An aspartate on an exposed loop, flanked by two helices, sits at the heart of this site on a bacterial addiction module toxin of the HicA family. The binder is a 123-residue nanobody. All structures and binding effects described here are computed rather than measured.

Target sequence: MPRLPRITGDEALRALRKAGWREVRRRGSHVMLHHESRPGRVVVPVHAGTILKPKTLLSILDQAGIDTDQFRGLL

Starting nanobody: EVQLVESGGGLVQPGGSLRLSCAASGFFFGYYFMSWVRQAPGKGLEWIGRIGLLGNTNYNPSLKSLVTISRDNSKNTLYLQMNSLRAEDTATYYCARASGYSNPYDVGGLQYWGQGTTVTVSS

Backbone model:
Amino acid sequence: MPRLPRITGDEALRALRKAGWREVRRRGSHVMLHHESRPGRVVVPVHAGTILKPKTLLSILDQAGIDTDQFRGLL
Amino acid sequence: EVQLVESGGGLVQPGGSLRLSCAASGFFFGYYFMSWVRQAPGKGLEWIGRIGLLGNTNYNPSLKSLVTISRDNSKNTLYLQMNSLRAEDTATYYCARASGYSNPYDVGGLQYWGQGTTVTVSS
């Protein structure tokens, strides 16, 4: 079984920006993103140097409407 | 090789219920969005709904009261529960793997499809 990418919250933010998501707010360690042509929002926890847990990454992808193949292409 | 195999179709009386299954293989099921689509005889494709990696669903508003999509990632299986069926729900039902930012109403973005299972609603 291939594993999900081991990336930080900051790396996830960079990938999401390439897909058109923009930061609209930060609350504590959480960054909220919005997309002009897509409904909803994406919330990314950012802790310096901390690799996102697998379930957290899957939740981010689910919110963003991005499958894992597409996400790897944004890294 | 990506494979999607639908099952559970058959004859059902009006007002009845039916649960369809879609067995997935050849890919890591929990990493992808999945959709159900149907085609009534002589009609075009009609998108039913989409389910996300963690189970969040979006439905065709005209079908929302009739259907529930679920998934069991441990069994690589997608489900479609249909209730209060009517003759107009007679169709071939397909599961498909969604790829990317596809519009949930745009079946043209669904790359991998099963062969379908036929549901006939008749007295």
């Amino acid at each position: 079984m291939p594993r999900l990418p081991r990336i930080t919250g900051d790396e996830a933010l960079r990938a999401l920006r390439k897909a058109g998501w923009r930061e609209v707010r930060r609350r504590g360690s959480h960054v909220m993103l919005h997309h002009e042509s897509r409904p909803g929002r994406v919330v990314v926890p950012v802790h310096a140097g901390t690799i996102l847990k697998p379930k957290t990454l899957l939740s981010i992808l689910d919110q963003a409407g991005i499958d894992t193949d597409q996400f790897r292409g944004l890294l | 090789e990506v494979q999607l195999v639908e099952s559970g179709g058959g004859l059902v009386q009006p007002g009845g219920s039916l649960r369809l299954s879609c067995a997935a293989s050849g890919f890591f099921f929990g990493y992808y969005f999945m959709s159900w689509v149907r085609q009534a005889p002589g009609k075009g494709l009609e998108w039913i709904g989409r389910i996300g990696l963690l189970g969040n669903t979006n439905y065709n508003p005209s079908l929302k009261s009739l259907v529930t999509i679920s998934r069991d990632n441990s069994k690589n299986t997608l489900y479609l529960q249909m209730n209060s069926l009517r003759a107009e729900d007679t169709a071939t039902y397909y599961c498909a793997r969604a790829s990317g930012y596809s519009n949930p109403y745009d079946v043209g973005g669904l790359q991998y499809w099963g062969q379908g299972t036929t549901v006939t609603v008749s007295s």

Numbering is sequential along each chain, without an antibody scheme. The aspartate is target D67, which meets binder Y32 and the backbone of binder G100. More broadly, CDR1 reaches from this loop to the target's N-terminus, CDR2 lies against the helix carrying target L58 and D62, and CDR3 extends toward target R38. The starting nanobody is the first working design.

Scoring of G30→F/Y101→I places its predicted binding below the working design. In CDR1, G30 only grazes target L58, while Y101 in CDR3 rests against target A19, R38 and I66. The candidate has no reliable modelled pose, so added bulk, the lost ring or both could be responsible.

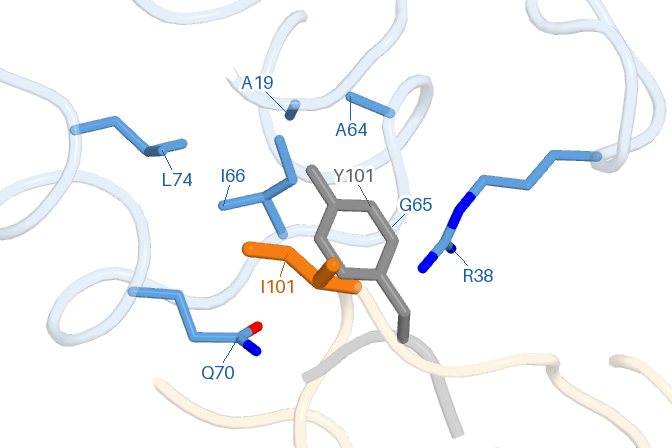
Binder Y101→I, with the old side chain gray, the new one orange and target residues, including A19, R38 and I66, blue. Each close-up shows one of several predicted models, with close polar atoms joined by dashes; the description keeps to bonds found in a majority of the models.

With F28→L/G100→W, predicted binding comes out far weaker than for the working design. Binder F28 covers target M1 and P2, and the G100 backbone hydrogen-bonds to target D67 and Q70. Tryptophan may prevent that close approach, but no dependable complex emerges, and the smaller leucine could also contribute.

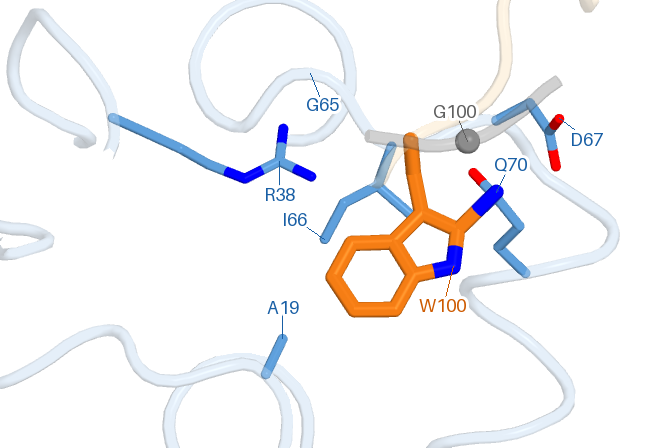
Binder G100→W beside target I66, D67 and Q70.

If F33→Y is made, the nanobody is expected to bind worse. This CDR1 phenylalanine sits against target D62, G65 and I66. The tyrosine's placement is uncertain, but it adds only a hydroxyl, which suggests that the spot lacks either room or a partner for a polar tip.

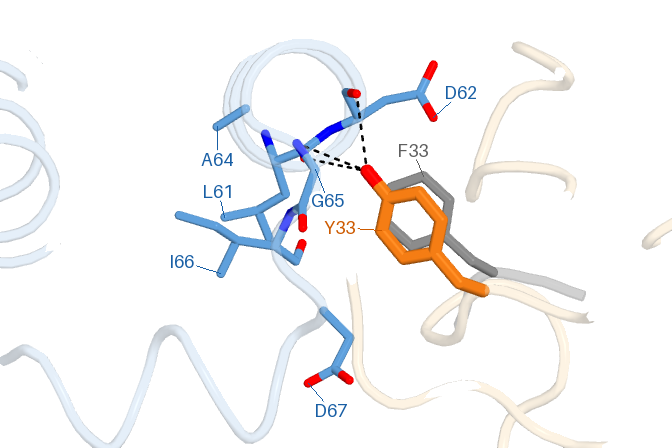
Binder F33→Y among target D62, G65 and I66.

The thing to know about N56→D is that it weakens the predicted interaction. In CDR2, N56 hydrogen-bonds to target D62. Aspartate would remove the amide donor and bring like charges together, a plausible explanation although there is no trustworthy pose to check.

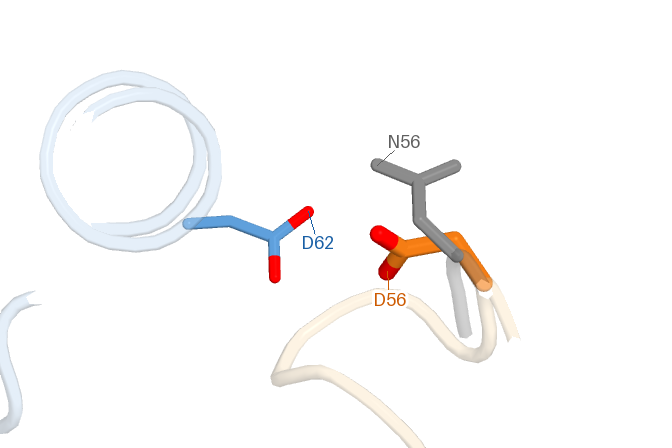
Binder N56→D and target D62.

Scoring of Y101→L puts it about level with the working design in predicted binding. The tyrosine's packing against target A19, R38 and I66 gives way to contact with target Q70 and a main-chain hydrogen bond with G65. The new contacts may offset the old ones, and Y101 stays.

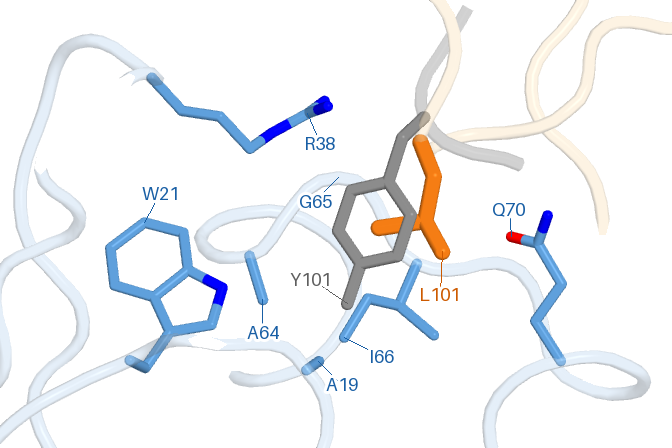
Binder Y101→L with target R38, G65, I66 and Q70.

With Y31→T/G100→N, computed binding is far weaker. Binder Y31 hydrogen-bonds to the backbone of target P2 and lies against L4, L58 and T68, a span threonine is unlikely to cover. Asparagine might also disturb the G100 backbone bonds to target D67 and Q70. The pose is unresolved, and the two effects cannot be separated.

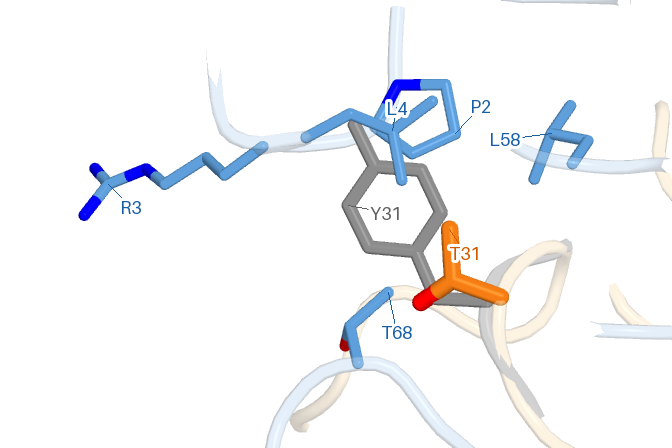
Binder Y31→T near target P2, L4, L58 and T68.

If F28→Y/F33→R is made, the binder is predicted to hold the target less well. Tyrosine preserves a ring where F28 meets target M1 and P2, whereas arginine puts a flexible, charged chain where F33 meets target D62, G65 and I66. No convincing pose shows whether it reaches the nearby acid.

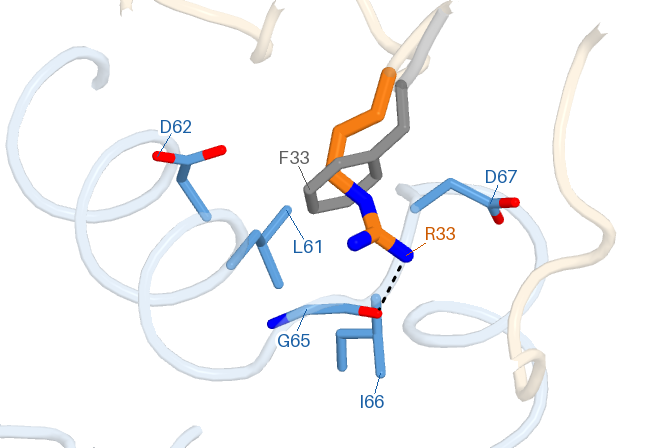
Binder F33→R with target D62, G65, I66 and D67.

On its own, F28→Y leaves the predicted interaction about where it is. The new ring still covers target M1 and P2, although binder F33 loses its packing against target D62. This points to F33→R as the likely liability in the previous candidate. The working design keeps F28.

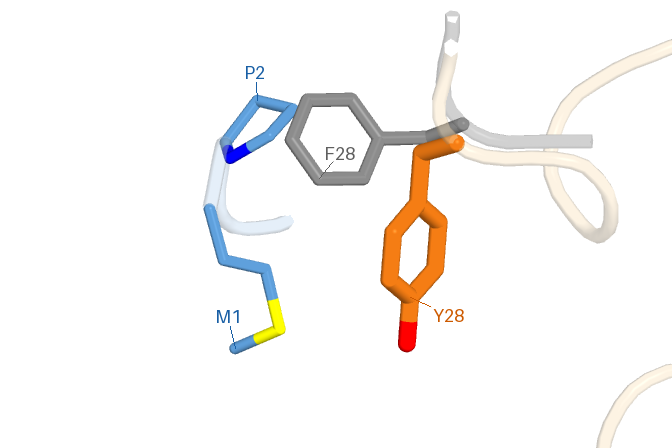
Binder F28→Y beside target M1 and P2.

Scoring of N103→R places its predicted binding far above the working design. Neither side chain makes a lasting target contact at this CDR3 position. Elsewhere, binder Y31 gains a backbone hydrogen bond to target T68, G100 gains a main-chain bond with target D67, and Y101 settles against target G65. Arginine may influence the loop's shape or complement the site's acidic residues from a distance, but the contacts do not establish the cause. R103 joins the working design.

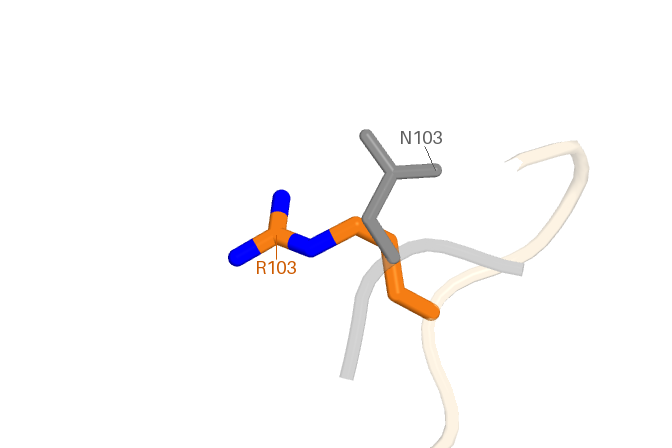
Binder N103→R, with no target residue close enough to be drawn.

With L53→Y, modelled binding comes out far weaker than for this new working design. In CDR2, L53 nestles against target L61 on the helix. The tyrosine candidate cannot be placed reliably; its longer, rigid, polar-tipped side chain may not fit a space that suits leucine.

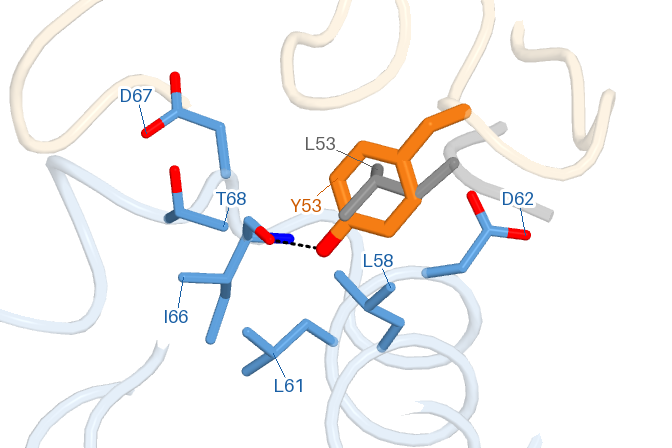
Binder L53→Y near target L58, L61 and D62.

If R50→S is made, the nanobody is expected to bind far worse. R50 in CDR2 only brushes target G65, and serine makes no stable contact. Yet backbone hydrogen bonds disappear across the CDRs, from binder Y31, L54 and G100 to target T68, D62 and D67 respectively. New packing of Y31 against target L58 and L54 against target D62 does not compensate. The arginine may therefore help hold the binding loops in position.

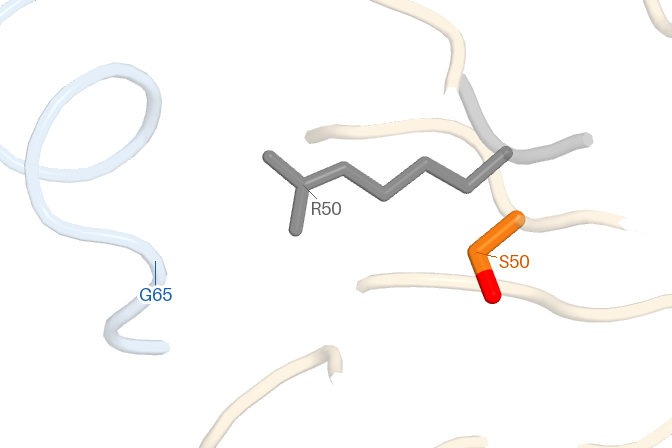
Binder R50→S and target G65.

The thing to know about Y32→N/L54→M is that it weakens the computed interaction. Binder Y32 lies against target D67 and D69 and hydrogen-bonds to D69, while asparagine scarcely reaches D67. Neighbouring Y31 also loses its backbone bonding to target T68. Methionine keeps the leucine's contacts with target L58, S59 and D62 and adds packing against K55 and D62. The CDR1 losses look the likelier cause, though neither substitution is tested alone.

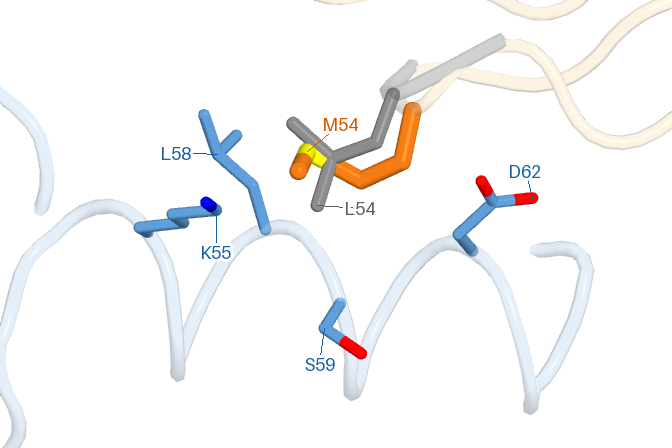
Binder L54→M along target K55, L58, S59 and D62.

Scoring of F28→Y/L53→Y puts predicted binding far below the working design. The original residues touch target M1 and P2 and target L61 respectively, and their replacements yield no credible pose. The single substitutions suggest that the tyrosine at binder position 53 accounts for the drop.

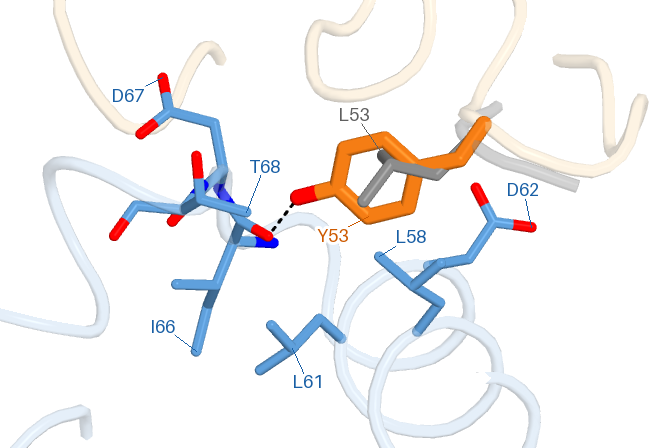
Binder L53→Y, from the pairing with F28→Y, near target L58, L61 and D62.

With G52→K/L53→Y, predicted binding is again far weaker. Binder G52 makes only glancing contact with target D62, next to where L53 meets target L61. Lysine could in principle pair with that aspartate, but no settled pose supports this. Since L53→Y is already costly alone, the lysine's own effect remains unknown.

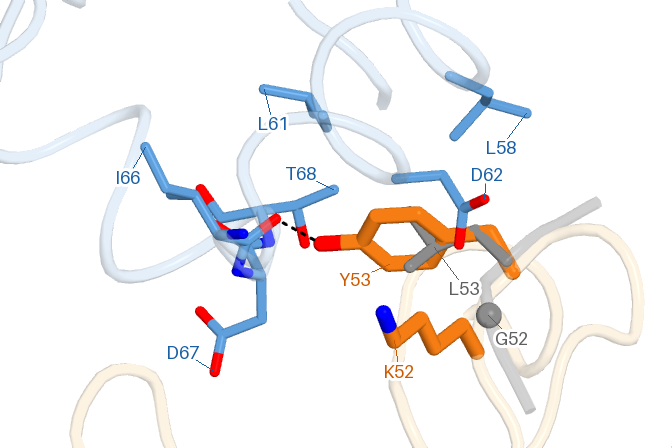
Binder G52→K/L53→Y with target L58, L61 and D62.

If Y32→H/G109→T is made, the nanobody is predicted to bind better. Histidine keeps the tyrosine's packing and hydrogen-bonds to target D67 as well as D69, so a compact polar ring seems to suit this acidic pair. Neither residue at CDR3 position 109 holds a target contact. Binder L53 gains packing against target L58, and R103 bonds to the backbone of target S37, while the Y31 and Y101 backbones give up bonds to target T68 and Q70 respectively. Histidine offers the more visible explanation, but an indirect role for threonine is possible. Both are carried forward.

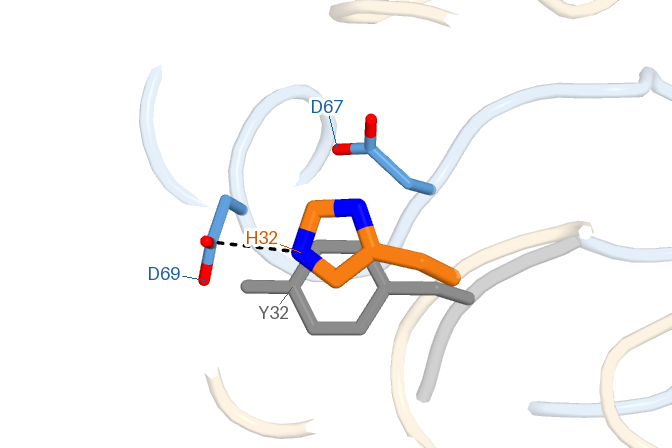
Binder Y32→H with target D67 and D69.

What matters about G100→R is that it greatly weakens the predicted interaction. The glycine hydrogen-bonds through its backbone to target D67, including to that residue's main chain. Although arginine might seem a natural partner for an aspartate, the candidate finds no well-defined pose. The close backbone approach probably depends on glycine's small size or conformational freedom.

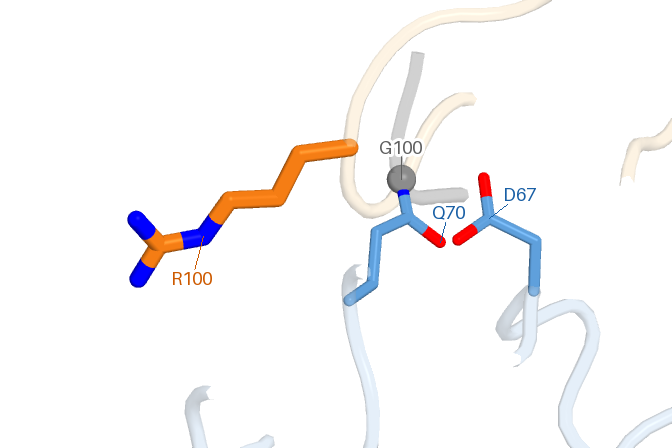
Binder G100→R beside target D67 and Q70.

The best design of the series carries Y32→H/N103→R/G109→T. Its predicted binding is far better than that of the start, and its interface is modelled with confidence.

Final sequence: EVQLVESGGGLVQPGGSLRLSCAASGFFFGYHFMSWVRQAPGKGLEWIGRIGLLGNTNYNPSLKSLVTISRDNSKNTLYLQMNSLRAEDTATYYCARASGYSRPYDVGTLQYWGQGTTVTVSS

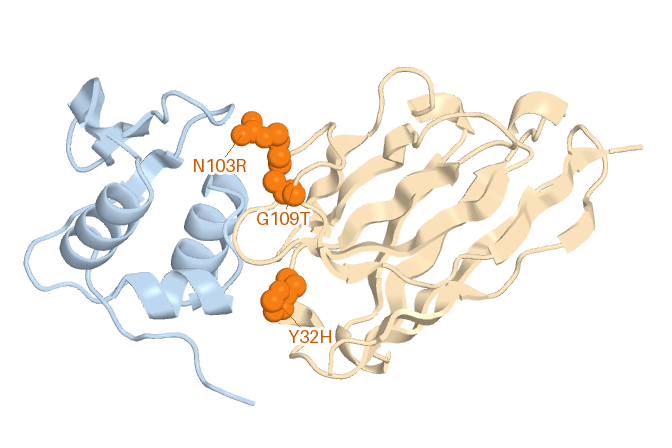
The final complex, with the target pale blue, the binder pale orange and the side chains that differ from the start as orange spheres.

The predictions favor a binder that meets the target's G65 to T68 stretch backbone to backbone, here through binder S102, G100 and Y31. Around that core, they favor rings in CDR1: phenylalanine or tyrosine at 28 over target M1 and P2, tyrosine at 31 against the N-terminal segment, and phenylalanine at 33 against target D62, G65 and I66. Histidine at 32, assessed only alongside T109, suits target D67 and D69.

In CDR2, the preferred pattern is leucine at 53 and a hydrophobic chain at 54 along the target helix, with asparagine rather than aspartate at 56. In CDR3, it is glycine at 100 and either tyrosine or leucine at 101. Arginine is favored at both 50 and 103 despite little direct contact. The changes to avoid are a side chain at 100, tyrosine at 53, a polar or charged replacement at 33, an acid facing target D62, and trimming R50 because it appears to touch so little.